# Minibinder design review: snake von Willebrand factor A domain-containing protein 5A-like

The target is von Willebrand factor A domain-containing protein 5A-like, from Serpentes.

Target sequence: MSSVSLLMQKGSHARQRPVQKTAVLKSGTFEAREPEPSDAKEEESPLLKLVSLQNADGSWPHGSALATLLGLSEAEISDKAPAHVAPDIWATVLAILWLHLNAAEQKDEWELLEGKAVHWLQVNAGVQLAKCVKAGNAVLRSRVSRQVFEL

Starting minibinder: PPESRRARRRRRIRILLRYLGWLLADLAAAARASGDPDGLAGMSPEDRRFYRRAFEKARKLMERILRDD

Predicted complex (target, then binder):
């Protein structure tokens, strides 16, 4: 893979050098040669997949992509939702619970996203939020505190 | 297997950029709505506290990226 990076070395471009990774500059790097495999082929982590699904307002949409990431079917998620709760509210609660259950070690990375999502839930779920948290903990077998949702 | 240092750094950068993009878009929308280029000036005190905390958390994540922790 790979290519030429501007591995530095030493010189002017009037060169002489058979290196070439492109305009080859490595600068302070006195390196070598070739390239590691491109990270473009590495699979995205589950955390990045969840992050990429989040809407700009902080919510998560319901659907198959989220279900697959949670390890559940859409039917299981729909069947276990509390009555009269909009699907995106339920999805957003489950996404936050999943982060606490499965990505606790990276919390400093996603707590930004949690804050925006909790703000959205406070506005859009209202009094339904507490029952969603309780139901979601049961579905995911998690024990995330209600304080996460500012309850 | 443990995530490589390079993969962790790239993950953190992607998350930071997405989140900052949303925060900046929110501030720009608030500035347009208030007519004041300082988007925070037209927000409620609660919203101003929310955004100040959000940017502070983003700053902390950026510091981890720069230190390559």
């Amino acid at each position: 893979m790979s290519s030429v990076s501007l591995l530095m070395q030493k010189g002017s471009h009037a060169r002489q050098r058979p290196v070439q990774k492109t305009a080859v500059l490595k600068s302070g790097t006195f390196e070598a040669r070739e390239p590691e495999p491109s990270d473009a082929k590495e699979e995205e982590s589950p955390l990045l997949k969840l992050v990429s699904l989040q809407n700009a307002d902080g919510s998560w949409p319901h659907g198959s992509a989220l279900a697959t990431l949670l390890g559940l079917s859409e039917a299981e998620i729909s069947d276990k939702a509390p009555a009269h709760v909009a699907p995106d509210i339920w999805a957003t609660v489950l996404a936050i619970l999943w982060l606490h259950l499965n990505a606790a070690e990276q919390k400093d990375e996603w707590e930004l996203l949690e804050g925006k999502a909790v703000h959205w839930l406070q506005v859009n779920a209202g009094v339904q939020l507490a029952k969603c948290v309780k139901a979601g903990n049961a579905v995911l077998r998690s024990r995330v505190s209600r304080q996460v949702f500012e309850l | 297997p443990p995530e490589s240092r390079r993969a962790r750094r790239r993950r953190r950068i992607r998350i930071l950029l997405r989140y900052l993009g949303w925060l900046l878009a929110d501030l720009a929308a608030a500035a347009r709505a208030s007519g004041d280029p300082d988007g925070l000036a037209g927000m409620s005190p609660e919203d101003r506290r929310f955004y100040r905390r959000a940017f502070e958390k983003a700053r902390k994540l950026m510091e981890r990226i720069l230190r390559d922790d």

Every verdict on binding rests on a prediction, and the structures too are computed rather than measured.

## Trial 1: R11->K and I15->L

With R11->K and I15->L in the binder's first helix, predicted binding is weaker. K11 keeps the salt bridge to target E109, and L15 still meets target V51 while adding L48 and E109. However, the binder shifts, and both positions lose target L47. Side-chain shape may matter here, though neither change is tested alone. The starting sequence remains the working design.

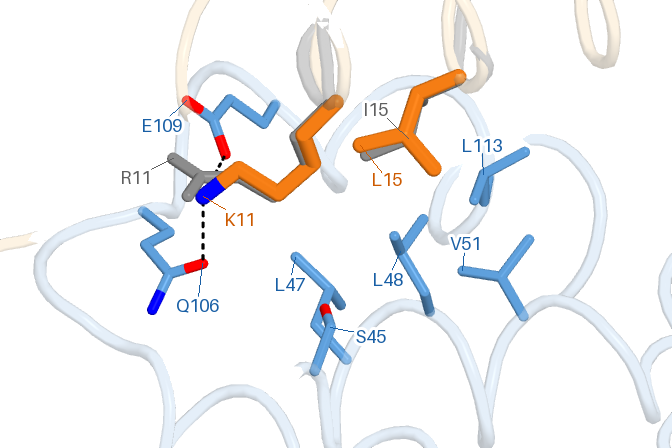
R11->K and I15->L, with old side chains in gray, new ones in orange, and target residues including L47, L48, V51 and E109 in blue. In every panel, a dashed line is a polar contact in that particular model; the discussion ignores those that don't recur across predictions.

## Trial 2: R64->H

R64->H, in the second helix, ranks about the same and is not kept. The arginine forms a salt bridge with target D108, which histidine only grazes, so this charge pair appears dispensable.

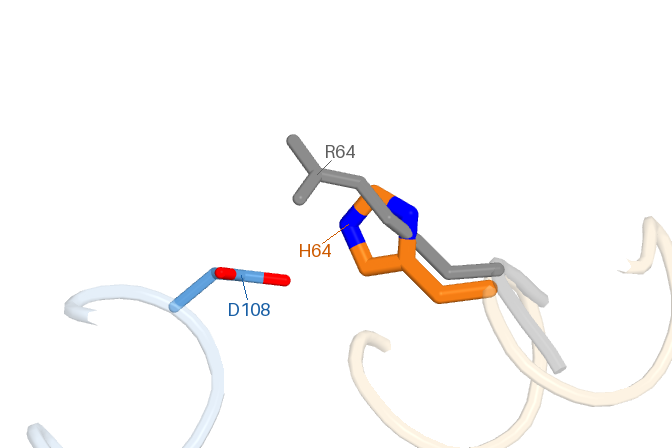
R64->H beside target D108.

## Trial 3: R14->W and W22->Y

Together, R14->W and W22->Y in the first helix leave predicted binding about level. Binder position 14 trades a salt bridge with target E44 for packing against L48 and S52. The binder's Y22 retains target N55 and A56 but loses Q54. Gains and losses may cancel, and neither change is kept.

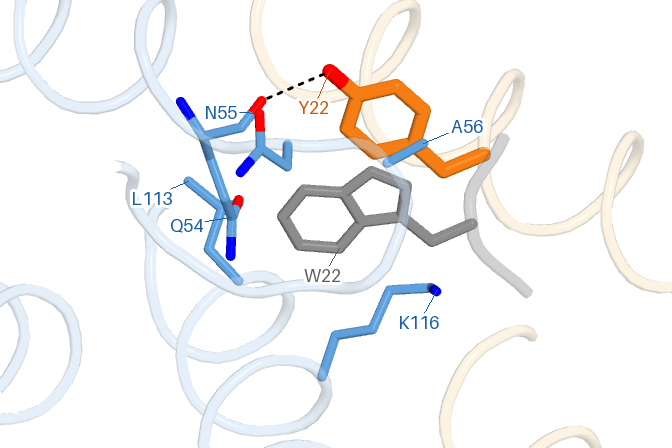
W22->Y near target Q54, N55 and A56.

## Trial 4: Y19->F and W22->S

The design with Y19->F and W22->S, both in the first helix, is expected to be a stronger binder. Lacking the hydroxyl, F19 gives up a hydrogen bond to the backbone of target L112 but still lies against L112, L113 and K116. The much smaller S22 keeps contact with target A56 and hydrogen-bonds to K116 through both backbone and side chain.

As the binder resettles, its I15 gains target L48 and L113, and its L23 reaches target K116, although its R12 loses a salt bridge to target E109. Less bulk may allow a closer fit, but the credit belongs to the pair. Both changes enter the working design.

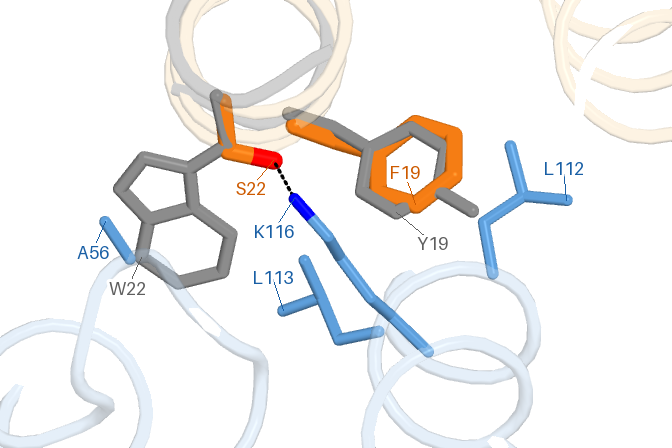
Y19->F and W22->S with target A56, L112, L113 and K116.

## Trial 5: E46->K

Reversing a charge in the second helix with E46->K makes no real difference to the ranking. Neither side chain has a lasting contact with the target, and the working design keeps E46.

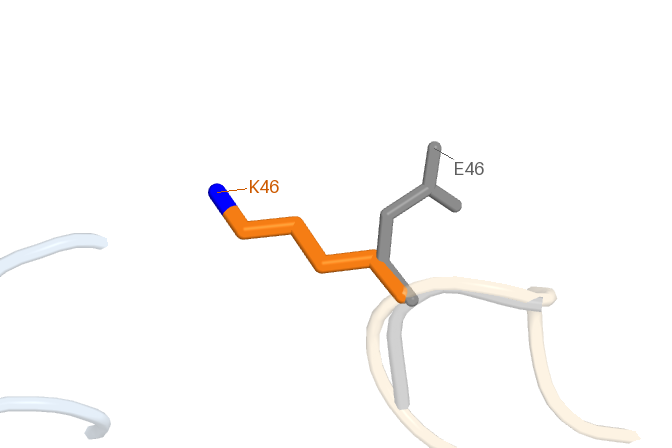
E46->K, with no target residue near enough to show.

## Trial 6: A29->L

A29->L, in the first helix, is equivalent by the score and is set aside. The larger hydrophobic side chain, like alanine, finds no consistent partner on the target.

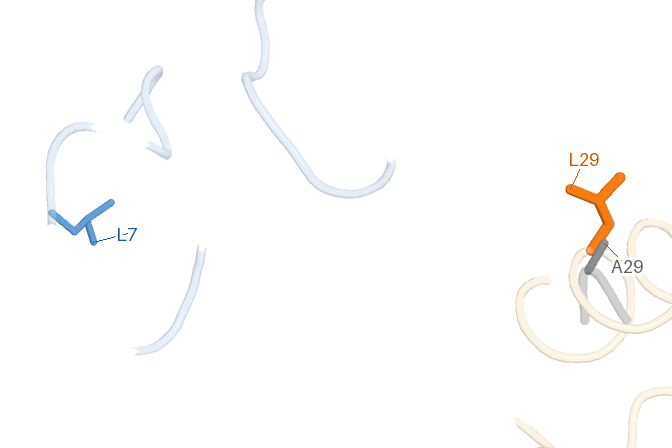
A29->L with target L7.

## Trial 7: R14->Y and F50->Q

Combining R14->Y and F50->Q, one in each helix, gives a comparable predicted binder. Binder R14, paired at this stage with target E43, gives way to a ring resting on target L48. Binder position 50 loses its packing against target G115, K116 and H119. Either that packing contributes little or the tyrosine compensates. Neither change is carried forward.

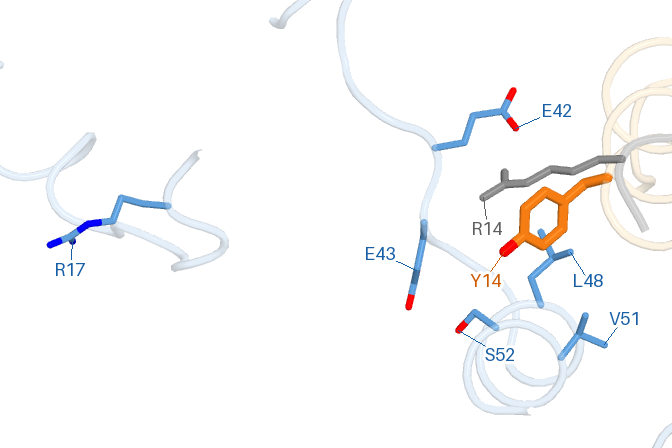
R14->Y near target E43, L48, V51 and S52.

## Trial 8: A29->F

Predicted binding is essentially unchanged by A29->F. Even an aromatic ring at this first-helix position fails to engage the target reliably, and alanine stays.

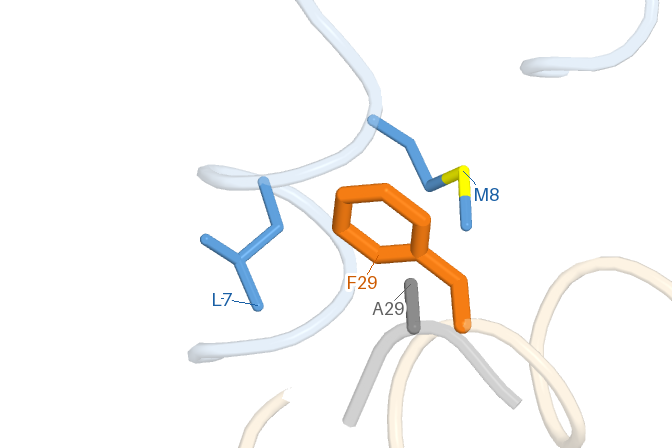
A29->F with target L7 and M8.

## Trial 9: L16->V and D26->Y

L16->V and D26->Y, both in the first helix, make a far poorer predicted binder and are dropped. Binder position 16 loses only a glancing contact with target L112. Position 26 exchanges its salt bridge to target K116 for packing against target V4, M8, A56 and D57. Meanwhile, binder R18 loses hydrogen bonds to the backbone of target V51 and Q54, and binder I15 loses target L113. The new packing probably cannot replace these interactions, though the valine, less suited to helices than leucine, may share the blame.

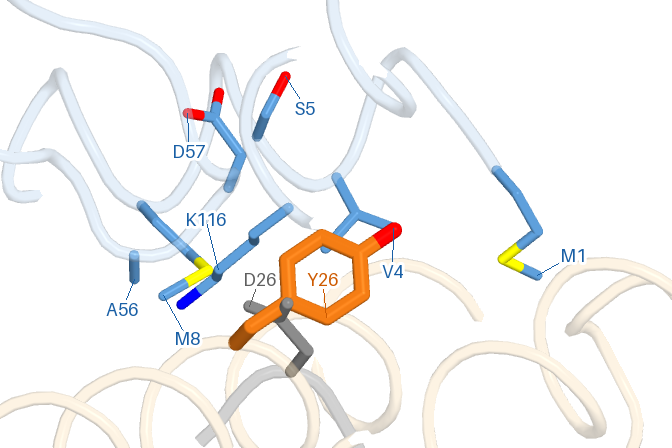
D26->Y among target V4, M8, A56, D57 and K116.

## Trial 10: A30->P

A30->P ranks worse and is rejected. Neither residue holds a contact with the target, so the contacts offer no explanation. Proline lacks the amide hydrogen used in helical hydrogen bonds and plausibly disturbs the first helix.

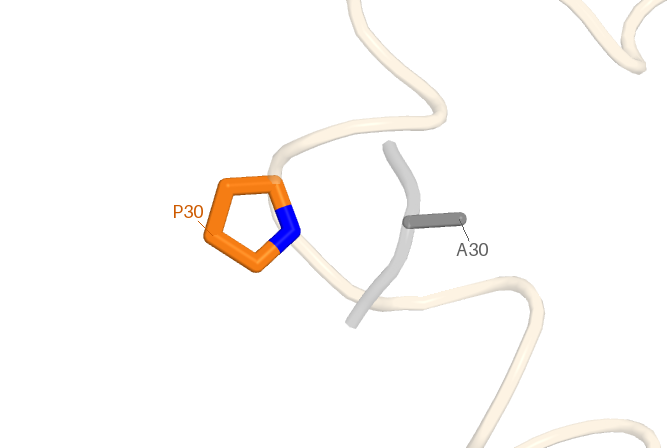
A30->P, with no target residue within drawing range.

## Trial 11: L61->Y

With L61->Y in the second helix, predicted binding is stronger. Leucine only brushes target D108 and L112, whereas tyrosine rests against D108 and hydrogen-bonds to both its side chain and its backbone. A longer residue with a polar tip seems better matched to this acidic spot. Y61 joins F19 and S22 in the working design.

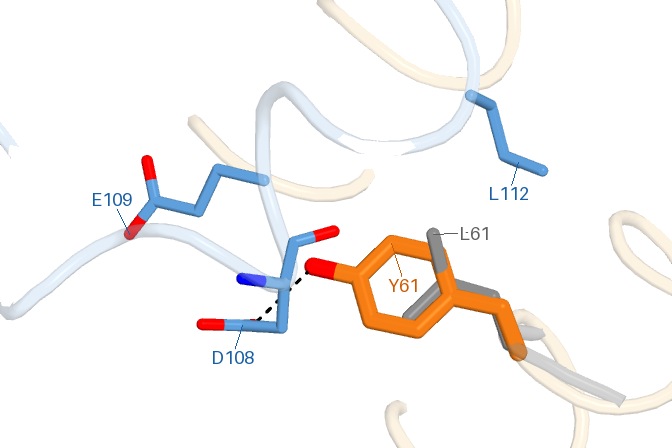
L61->Y with target D108, E109 and L112.

## Trial 12: R59->D

The second-helix charge reversal R59->D ranks level with the working design and is not adopted. The binder moves, but neither residue settles against the target.

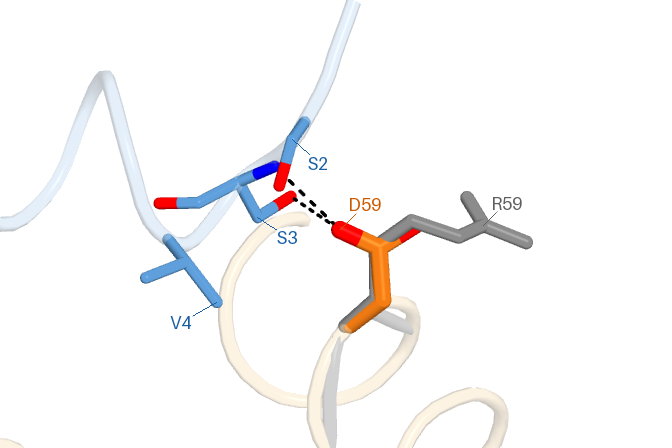
R59->D with target S2, S3 and V4.

## Trial 13: R12->M and A28->R

The first-helix pair R12->M and A28->R is inferior by the score. In the working design, R12 forms salt bridges with target D108 and E109, while neutral methionine only packs against E109. Binder Y61 also slides toward target E109 and L112, losing its hydrogen bond to the D108 side chain. Binder position 28 has no persistent contact either way, making the lost charge pairing the likelier, though unproven, cause. Both changes are discarded.

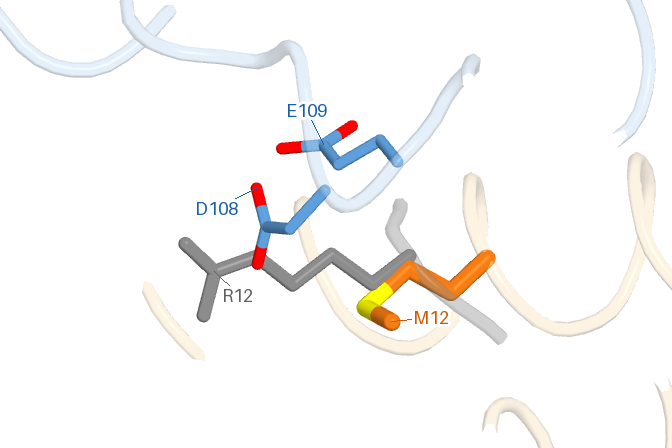
R12->M beside target D108 and E109.

## Trial 14: R14->I

R14->I, in the first helix, is expected to give a weaker binder and is not kept. A salt bridge to target E44 becomes hydrophobic contact with L48. In the shifted complex, binder F19 loses target K116, binder K57 loses target L112, and binder Y61 loses a hydrogen bond to target D108.

Tryptophan and tyrosine also remove the salt bridge at position 14 without a net penalty, albeit in earlier designs and alongside other changes. Isoleucine's branched shape or the accompanying shift may therefore matter as well as charge.

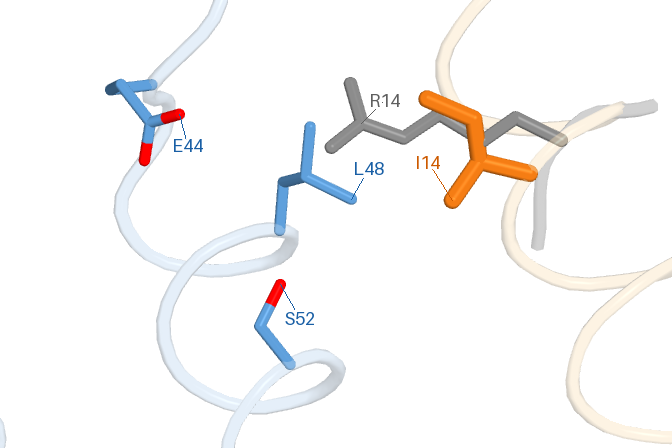
R14->I near target E44, L48 and S52.

## Trial 15: R14->I and L40->F

When R14->I comes with the loop change L40->F, the design ranks far worse, and both are dropped. Position 14 again swaps target E44 for L48, and binder F19 and K57 lose the same contacts. Binder D47 also loses its hydrogen bond to target H119. Comparison with R14->I alone points to an added cost from L40->F. It is presumably indirect, since neither loop residue stays in touch with the target.

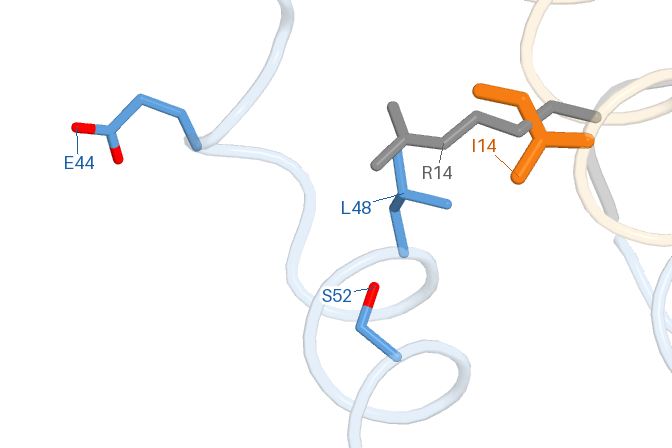
R14->I in this trial, with target E44, L48 and S52.

## Trial 16: A31->S

A31->S leaves predicted binding much as it is. This first-helix position has no regular target partner with or without the hydroxyl, and the working design retains alanine.

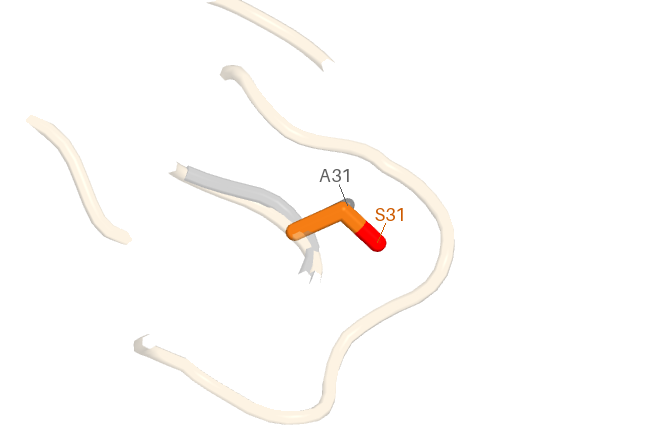
A31->S, with no target residue close enough to appear.

## Trial 17: F55->L and R59->D

F55->L and R59->D, both in the second helix, yield a similar predicted binder. Neither position makes sustained contact with the target before or after, and the changes are not kept.

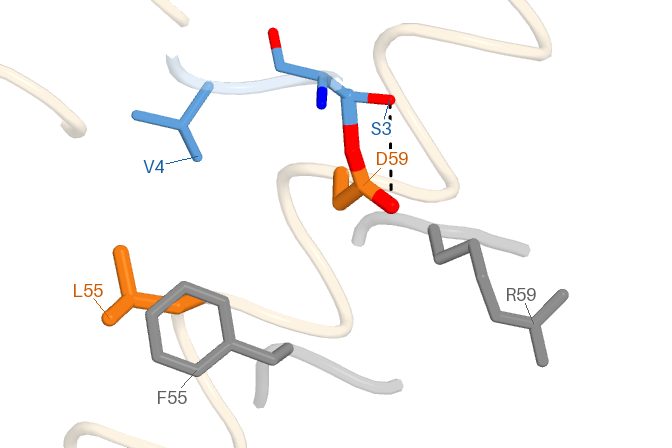
F55->L and R59->D with target S3 and V4.

## The final design: Y19->F, W22->S and L61->Y

The best design is the one from trial 11, carrying Y19->F, W22->S and L61->Y. It ranks far better than the start, and its interface is predicted with confidence.

Final sequence: PPESRRARRRRRIRILLRFLGSLLADLAAAARASGDPDGLAGMSPEDRRFYRRAFEKARKYMERILRDD

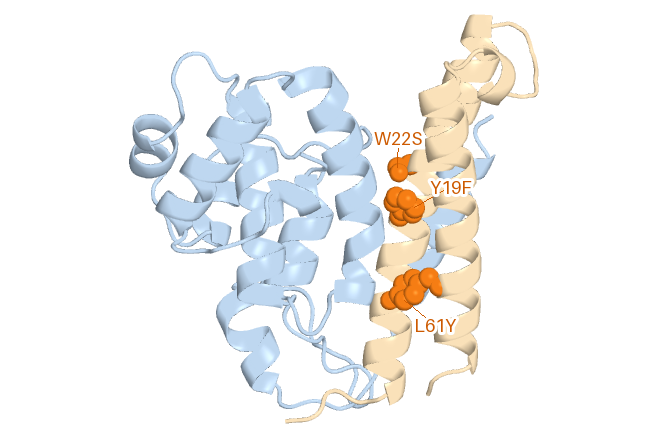
The final complex, with the target in pale blue, the binder in pale orange, and the side chains from Y19->F, W22->S and L61->Y as orange spheres.

## What this target wants from a binder

The predictions favor a hydrophobic center on the first helix, with binder I15 against target L48, V51 and L113, and binder F19 against target L112, L113 and K116. Alongside F19, they favor a small polar residue at binder position 22. This serine and the binder's acidic D26 both engage target K116, while binder R18 hydrogen-bonds to the target backbone at V51, S52 and Q54.

The target's acidic D108 and E109 are best met by positive charges and hydrogen-bond donors, supplied by binder R11, R12 and Y61. Binder R14 pairs with target E44, though aromatic residues seem tolerated at that position. Binder F50 covers target G115, K116 and H119, but may not be essential.

The models disfavor isoleucine at binder position 14, proline at 30 and, at least alongside I14, phenylalanine at 40. They also disfavor R11->K with I15->L, R12->M with A28->R, and especially L16->V with D26->Y. The changes tried at binder positions 29, 31, 46, 55, 59 and 64 bring no predicted gain.